# Reading a nanobody's interface with a BLUF domain protein

The starting design is a 124-residue nanobody that rests its CDR2, CDR3 and part of its framework against a BLUF domain-containing protein from *Aequorivita*. No experiment stands behind these structures or binding outcomes; all are predictions.

Target: MNDLGLITRGFFYLYIRMEHTICYLSKEAEALKDSELESLFKFIVAMNPTLNISGALLYNNNFFLQVLEGKKEIIKELFAKIRKDKRHKDILMILDQKIENRIFENYEANFSIMKTKKDIEKLNTYLSHYDFENKYPKNIKTLIEPFLL

Starting binder: ELQLVESGGGLVQAGGSLTVSCAASGRIQGYNFIGWSRQAPGKERELVAGILNNTITIYADSVKGRFTISRDNAKNTLYLQMNSLKPEDTAMYYCAAGTFTGYGRSFLDDIAYWGQGTQVTVSG

Folding the sequences together gives this model.
């Protein structure tokens, strides 16, 4: 007989360590200067890999749309800081859930800033390669659709 | 033309629950957003919850986990179930429909049709 107990324990450990996502949409509170936006984007790109966070930030015409992937405790703590950030308002929560697999881990160095329609089109094409029944990338694809119109 | 009529508002004690409804009449095809906003006394109108592209539910951070939006397509009716109500949820609640495009200074700029509102008052 194989050692099913050890295999089951390893498999159960993998389930306990499932990833988490937070996705939100918000509006810019006051028009940010280009230098303020550049500083914000540089900070996000520098900090998120040190926290093992993958995802994307879209900034387009006064909207922020951000997808965060990582350990639940870490991204919830980060989101608590994001919630208090006065550079945006009217936060709309879209996803706050467990996910089986990250989708941004191999996209644009794990975390990307999207500012142009071309950036959004590139992500849209990337997401089109996921199975229709995989709700997580489908939800993200649906969320970016208005910015492609 | 689309008409939106809300109902189900009322007085409820803090911690309680209430469901508001929005009956839509007319053609809602072509709008990618239907949802709820609210306006408290002395405050700006704010988006509370919505359904985008008939598939994605969205919620204001202040109500996430307490409020649930749902839709009955056969009755052409939108519902907002509000649980764990707080005095700060007191507001006129408006049904809204529009085409969210990502342009404009606020989410409300894309709303084409508003209902007349239903009052929700949370005491205590």
């Amino acid at each position: 007989m194989n050692d099913l107990g050890l295999i089951t324990r390893g498999f159960f450990y993998l389930y306990i360590r499932m990833e988490h996502t937070i996705c939100y949409l918000s509006k810019e509170a006051e028009a940010l200067k280009d230098s303020e936006l550049e500083s914000l984007f540089k900070f996000i790109v520098a900090m998120n890999p040190t926290l093992n966070i993958s995802g994307a930030l879209l900034y387009n015409n006064n909207f922020f749309l951000q997808v965060l992937e990582g350990k639940k405790e870490i991204i919830k703590e980060l989101f608590a800081k994001i919630r208090k950030d006065k550079r945006h308002k009217d936060i709309l929560m879209i996803l706050d859930q467990k996910i089986e697999n990250r989708i941004f881990e191999n996209y644009e160095a794990n975390f990307s800033i999207m500012k142009t329609k071309k950036d959004i089109e590139k992500l849209n094409t990337y997401l089109s390669h996921y199975d229709f029944e995989n709700k997580y990338p489908k939800n993200i694809k649906t969320l970016i659709e208005p910015f492609l119109l | 033309e689309l008409q939106l009529v809300e109902s189900g508002g009322g007085l409820v004690q803090a911690g309680g629950s209430l469901t508001v409804s929005c009956a839509a009449s007319g053609r809602i095809q072509g709008y990618n957003f239907i949802g709820w906003s609210r306006q408290a006394p002395g405050k700006e109108r704010e988006l509370v919850a919505g359904i985008l592209n008939n598939t994605i539910t969205i919620y204001a951070d202040s109500v996430k986990g307490r409020f649930t939006i749902s839709r009955d397509n056969a009755k052409n009716t939108l519902y907002l179930q509000m649980n764990s109500l707080k005095p700060e949820d007191t507001a006129m609640y408006y049904c809204a429909a529009g085409t969210f495009t990502g342009y404009g200074r606020s989410f409300l700029d894309d709303i084409a049709y508003w209902g007349q509102g239903t009052q929700v008052t949370v005491s205590g």

Numbering runs sequentially along each chain, with no antibody scheme. Binder Y59 and D61 form backbone hydrogen bonds with target M93 and I91, and D61 adds a salt bridge to target R83. Binder I58 covers target strand residues L92 and I94, while binder N53 and I56 meet the target helix around T142. In CDR3, F100 and F107 lie against target L25 and F63.

Every replacement is in the binder. Each variant is made from and compared with the template, the best design so far.

## 1. F100G + Y103T

Is F100G + Y103T favourable or unfavourable for binding?

It is predicted to be strongly unfavourable. In the template, F100 touches target L25, F63 and P146, and Y103 touches target N61. The variant has no reliable pose, perhaps because so much aromatic surface disappears.

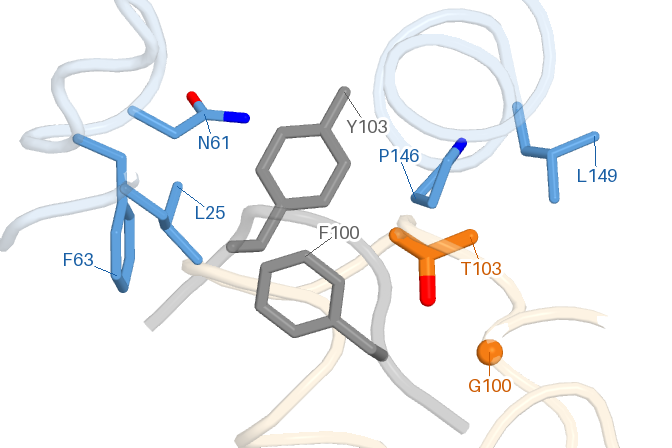
F100G + Y103T near target L25, N61, F63 and P146, with old side chains gray, new ones orange and target residues blue. In every panel, a dashed line is a polar contact in that particular model; some don't hold up in repeat predictions, and the text doesn't count them.

## 2. F100Q + R105E

Would F100Q + R105E be a step backward?

Yes, predicted binding worsens sharply, and the binder's placement becomes uncertain. Polar glutamine may suit the oily surroundings of F100 poorly. R105 only grazes target K27, but its charge reversal could also contribute.

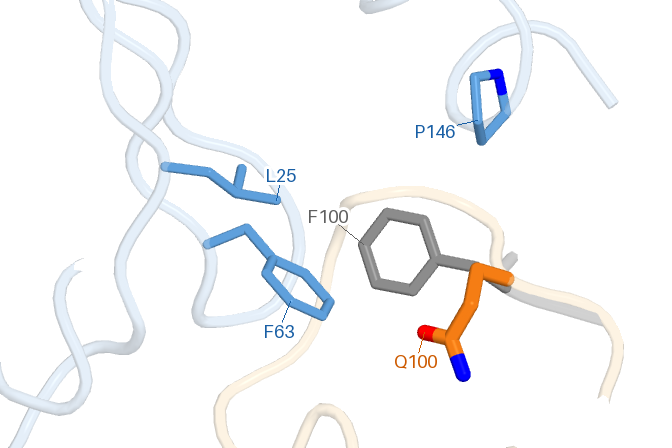
F100Q laid onto the template's pose beside target L25, F63 and P146.

## 3. N53D + F100V

How would N53D + F100V change engagement with the target?

It greatly weakens modelled engagement, leaving no dependable pose. N53 hydrogen-bonds to target E145, which might repel an aspartate, and valine has less reach than the F100 ring.

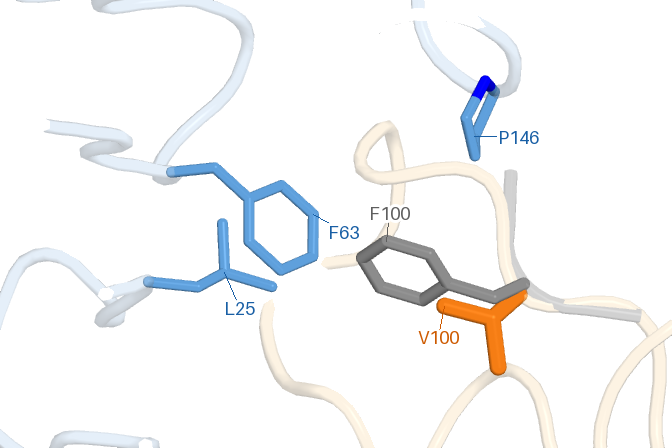
F100V overlaid on the template's pose near target L25, F63 and P146.

## 4. N32F + I56Y

Is N32F + I56Y a good or bad idea for binding?

A bad one: predicted binding drops steeply. N32 merely brushes target P146, whereas I56 fits against target N139, T142 and L143. Larger rings may crowd this helix, though no trustworthy pose is available to show it.

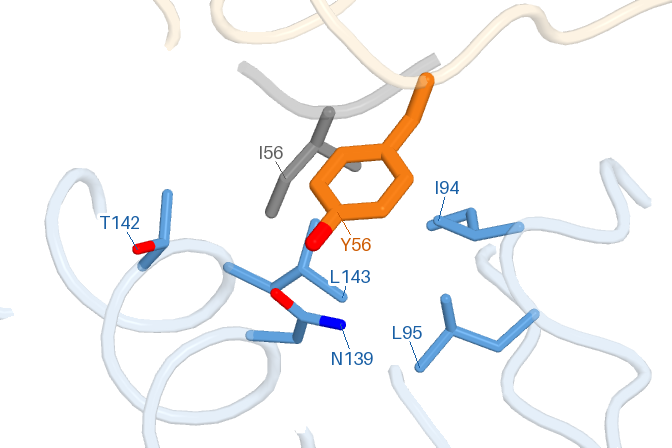
I56Y beside target I94, N139, T142 and L143.

## 5. N53G + Y103F

What does N53G + Y103F do to complex formation?

Complex formation is predicted to be heavily disfavoured, with no settled arrangement. Glycine removes the side chain that meets target T142 and E145, and phenylalanine removes a hydroxyl from the ring beside target N61. Either loss could matter.

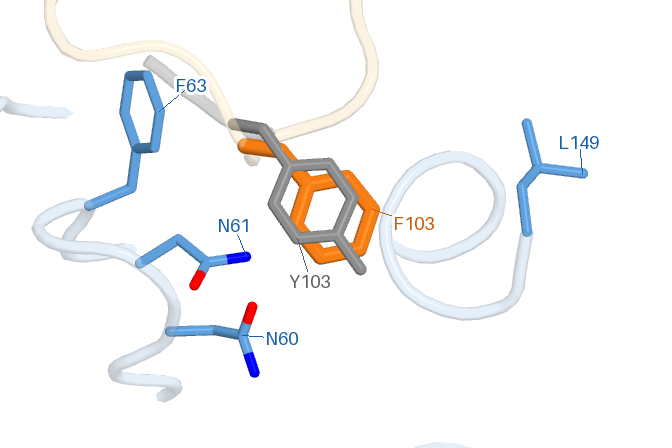
Y103F beside target N60, N61, F63 and L149.

## 6. T57P + G102L

Is T57P + G102L favourable or unfavourable?

It is predicted to be strongly favourable and becomes the template. Where G102 hardly meets the target, L102 nestles against target L25, F63, P146 and F147 and makes a backbone hydrogen bond to target N61. Binder G104 switches its backbone bond from target K27 to N61, and binder Y103 reaches target L149.

Filling the hydrophobic patch is the likeliest explanation. P57, like threonine, only skims target M93 and I94, but it may help by stiffening CDR2.

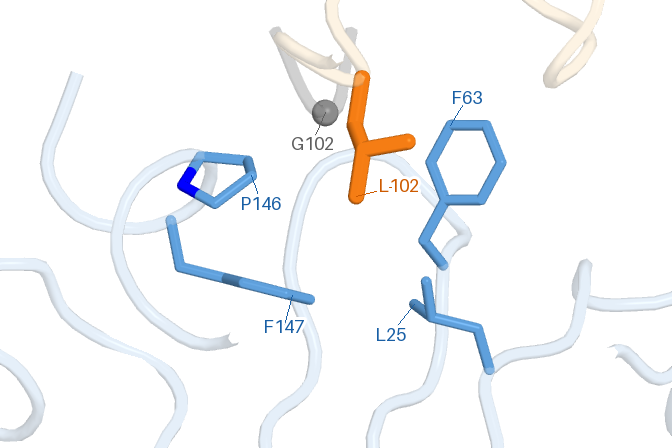
G102L among target L25, F63, P146 and F147.

## 7. I56K + F107M

Would I56K + F107M set the binder back?

Yes, computed binding falls a long way, and no clear pose emerges. F107 spans target L25, S26, F63, D90 and L92, a surface that flexible methionine may cover less well. Lysine also brings charge to where I56 rests on the target helix.

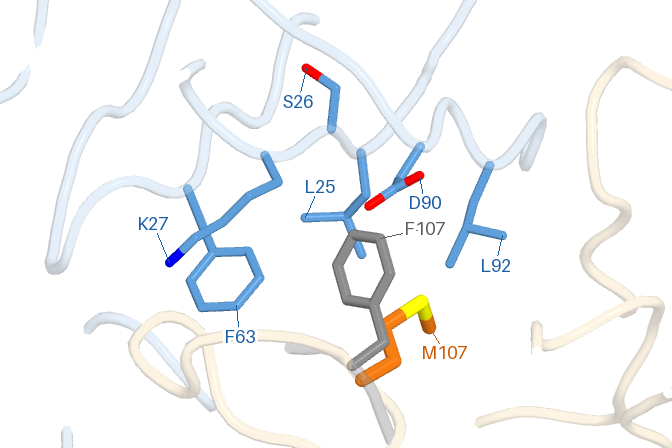
F107M laid onto the template's pose near target L25, S26, F63, D90 and L92.

## 8. T55R + Y59L

How would T55R + Y59L alter engagement?

It strengthens predicted engagement, and both replacements are carried forward. T55 has no lasting contact, but R55 hydrogen-bonds to target N139 and T142 and lies along target K138. These gains plausibly outweigh having two positive charges close together.

L59 keeps the backbone bond to target M93. Elsewhere, binder K64 gains a salt bridge to target D96, while binder Y103 leaves target L149.

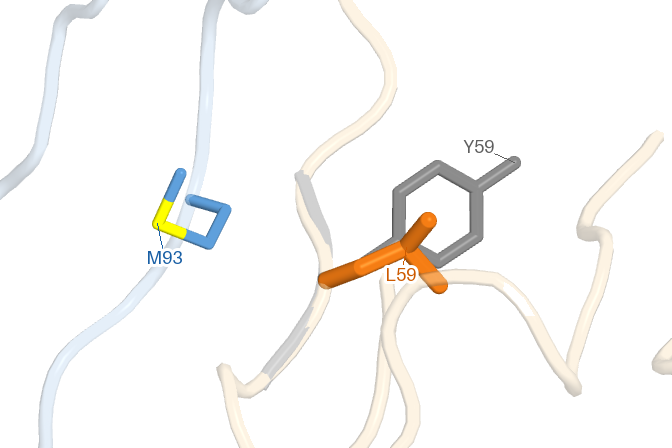
Y59L beside target M93.

## 9. F100V + R105N

Is F100V + R105N a good or bad idea?

A bad one, with a large drop in expected affinity. F100 contacts target L25 and P146, but valine scarcely reaches P146. N105 keeps the backbone bond to target K27. Binder L52, I58 and G104 also lose contacts, so the cost may extend beyond the missing ring.

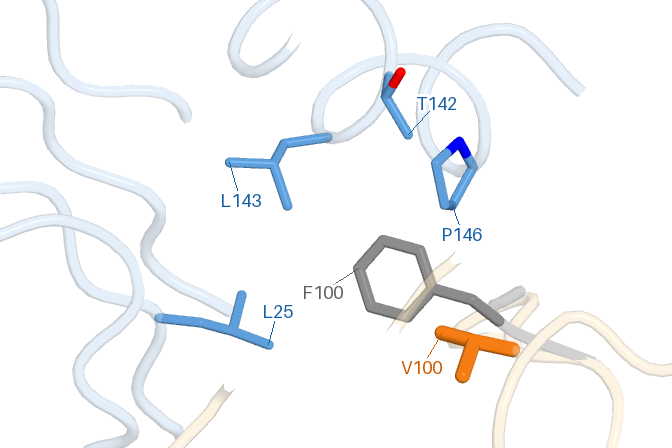
F100V near target L25, T142, L143 and P146.

## 10. G104A

What does G104A mean for complex formation?

Complex formation is predicted to be strongly disfavoured. The backbone bond from position 104 to target N61 disappears, and binder F100 loses its hold on target L25 and P146. The loop probably needs glycine's small size or backbone freedom here.

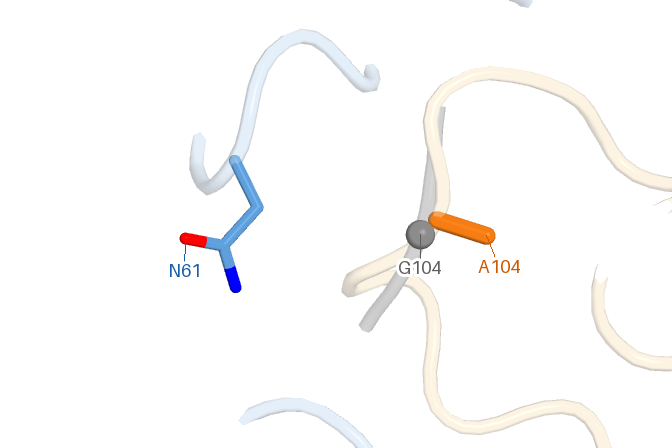
G104A beside target N61.

## 11. L52Q

Is L52Q favourable or unfavourable for binding?

It is computed to be very unfavourable, and the pose becomes unreliable. L52 rests against target T142. Glutamine is similar in size but polar, which suggests that nonpolar character supports this contact or the shape of CDR2.

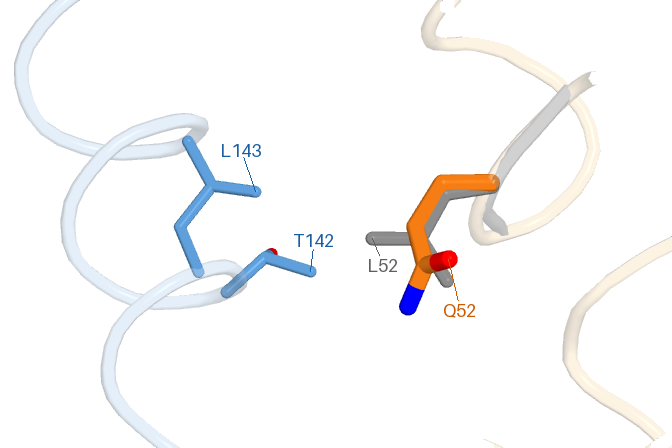
L52Q overlaid on the template's pose beside target T142 and L143.

## 12. R55N + S106L

Would R55N + S106L be a step backward?

Yes, a large one in predicted binding, with no convincing placement. Asparagine may be too short to reproduce arginine's bonds to target N139 and T142. Leucine adds bulk where S106 only brushes target K27 and F63, so the cause remains ambiguous.

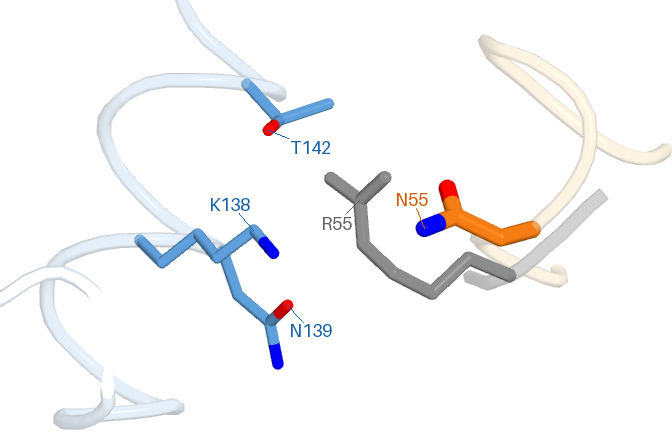
R55N near target K138, N139 and T142.

## 13. I56T + L59Y

How would I56T + L59Y change engagement?

It weakens modelled engagement greatly. Threonine trades isoleucine's packing against target N139 and T142 for a hydrogen bond to N139, while binder R55 loses its own bond to that residue. The trade looks unhelpful, but Y59 may share the blame: its backbone bond survives, yet binder I58 and D61 lose packing against target L92 and M93.

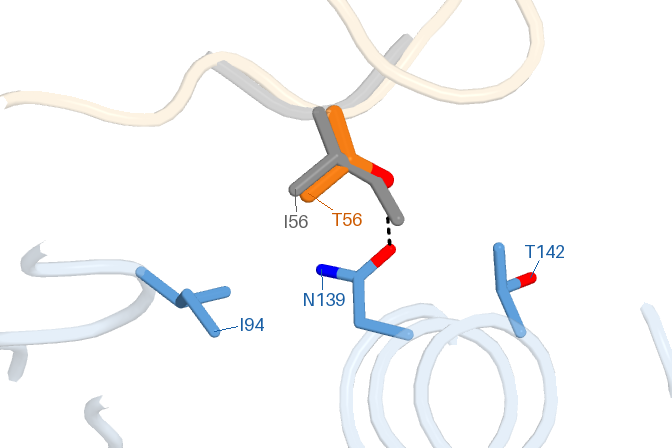
I56T near target I94, N139 and T142.

## 14. R55V

Is R55V a good or bad idea for binding?

A bad one: predicted affinity falls sharply. Valine removes the like charge beside target K138, but also gives up the bonds to target N139 and T142 and finds no stable contact. Arginine's reach and hydrogen bonding appear to be worth more than any repulsion costs.

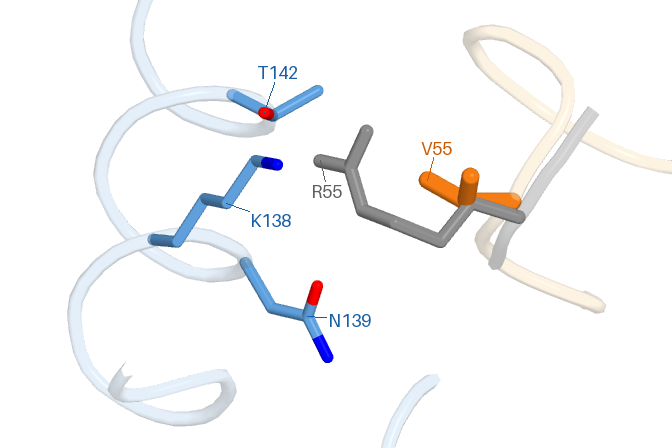
R55V beside target K138, N139 and T142.

## 15. L59Y + L102A

How does L59Y + L102A affect complex formation?

Complex formation is predicted to be far less favourable. A102 retains contact with target N61, P146 and F147 but cannot match leucine's reach to target L25 and F63. Y59 keeps its backbone bond, while the salt bridge from binder K64 to target D96 is lost. Reduced hydrophobic coverage is a plausible cause, though the replacements act together.

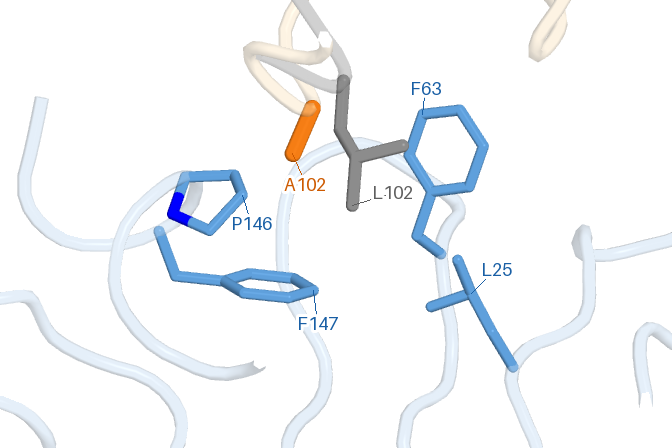
L102A among target L25, F63, P146 and F147.

## 16. L102K + R105G

Is L102K + R105G favourable or unfavourable?

It is predicted to be highly unfavourable and yields no credible pose. Lysine would bring charge into the hydrophobic patch that L102 occupies. Glycine might also loosen the loop where R105 makes a backbone bond to target K27.

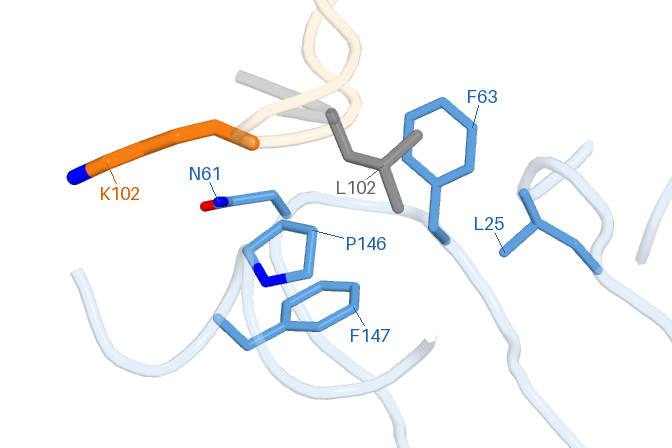
L102K near target L25, N61, F63, P146 and F147.

## 17. I56K + Y103T

Would I56K + Y103T set the binder back?

Yes, expected binding is much worse, and the pose is unresolved. Lysine may fit poorly where I56 meets target N139 and T142. Threonine could in principle keep the backbone bond from Y103 to target N61, so the contacts leave its role unclear.

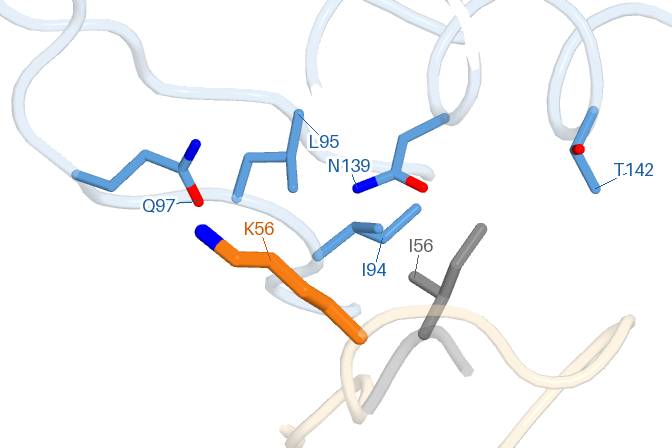
I56K laid onto the template's pose near target I94, N139 and T142.

## 18. Y103R

How would Y103R change engagement with the target?

It strengthens predicted engagement and is kept. R103 preserves the backbone bond to target N61, lies against target L149 and adds hydrogen bonds to the backbone of target P146 and L149. These gains apparently outweigh binder F100 losing contact with target L25 and P146, and binder L102 with L25.

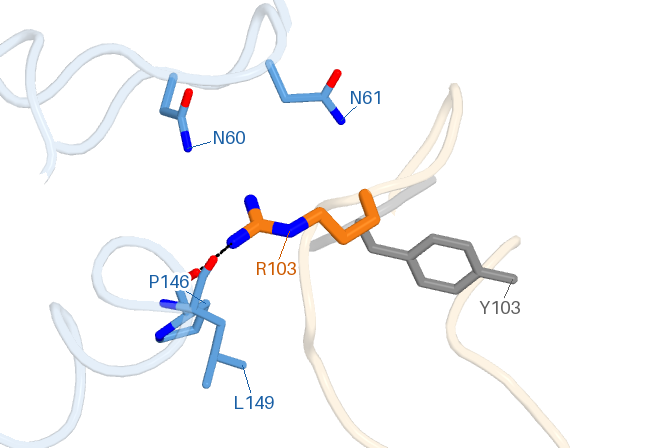
Y103R beside target N60, N61, P146 and L149.

## What this target wants from a binder

The best design overall carries T55R + T57P + Y59L + G102L + Y103R. Its interface is confidently modelled, and its predicted binding is far better than the starting design's.

Its sequence: ELQLVESGGGLVQAGGSLTVSCAASGRIQGYNFIGWSRQAPGKERELVAGILNNRIPILADSVKGRFTISRDNAKNTLYLQMNSLKPEDTAMYYCAAGTFTLRGRSFLDDIAYWGQGTQVTVSG

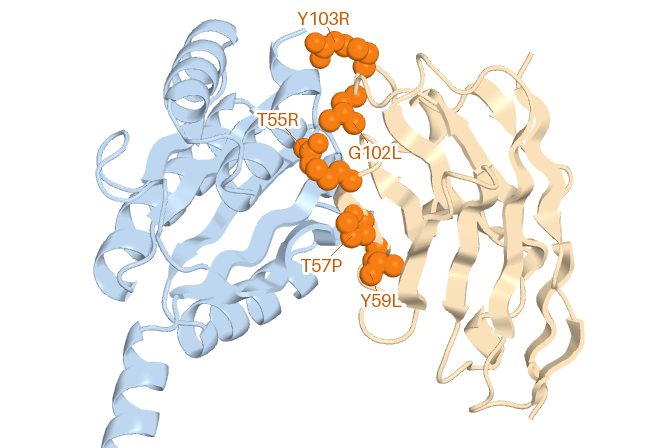
The whole final complex, with the target pale blue, the binder pale orange and side chains that differ from the start as orange spheres.

The predictions favour hydrophobic cover for target L25, F63, P146 and F147, supplied jointly by binder L102 and F107. Beside them, they favour arginine at 103 to reach the target's backbone and glycine at 104. Against the target helix, they prefer nonpolar binder L52 and I56 with a long hydrogen-bond donor, R55. Along the target strand, the best model keeps backbone pairing through binder positions 59 and 61 and packing by binder L47 and I58, flanked by salt bridges from binder D61 and K64.

The clearest things to avoid are glutamine at 52, valine at 55 and alanine at 104, each predicted to be costly alone. Paired replacements also caution against polar or bulky residues at 56 and small or charged ones at 102. Every variant that removes F100 fares badly too, although none changes it alone and its packing is absent from the final model.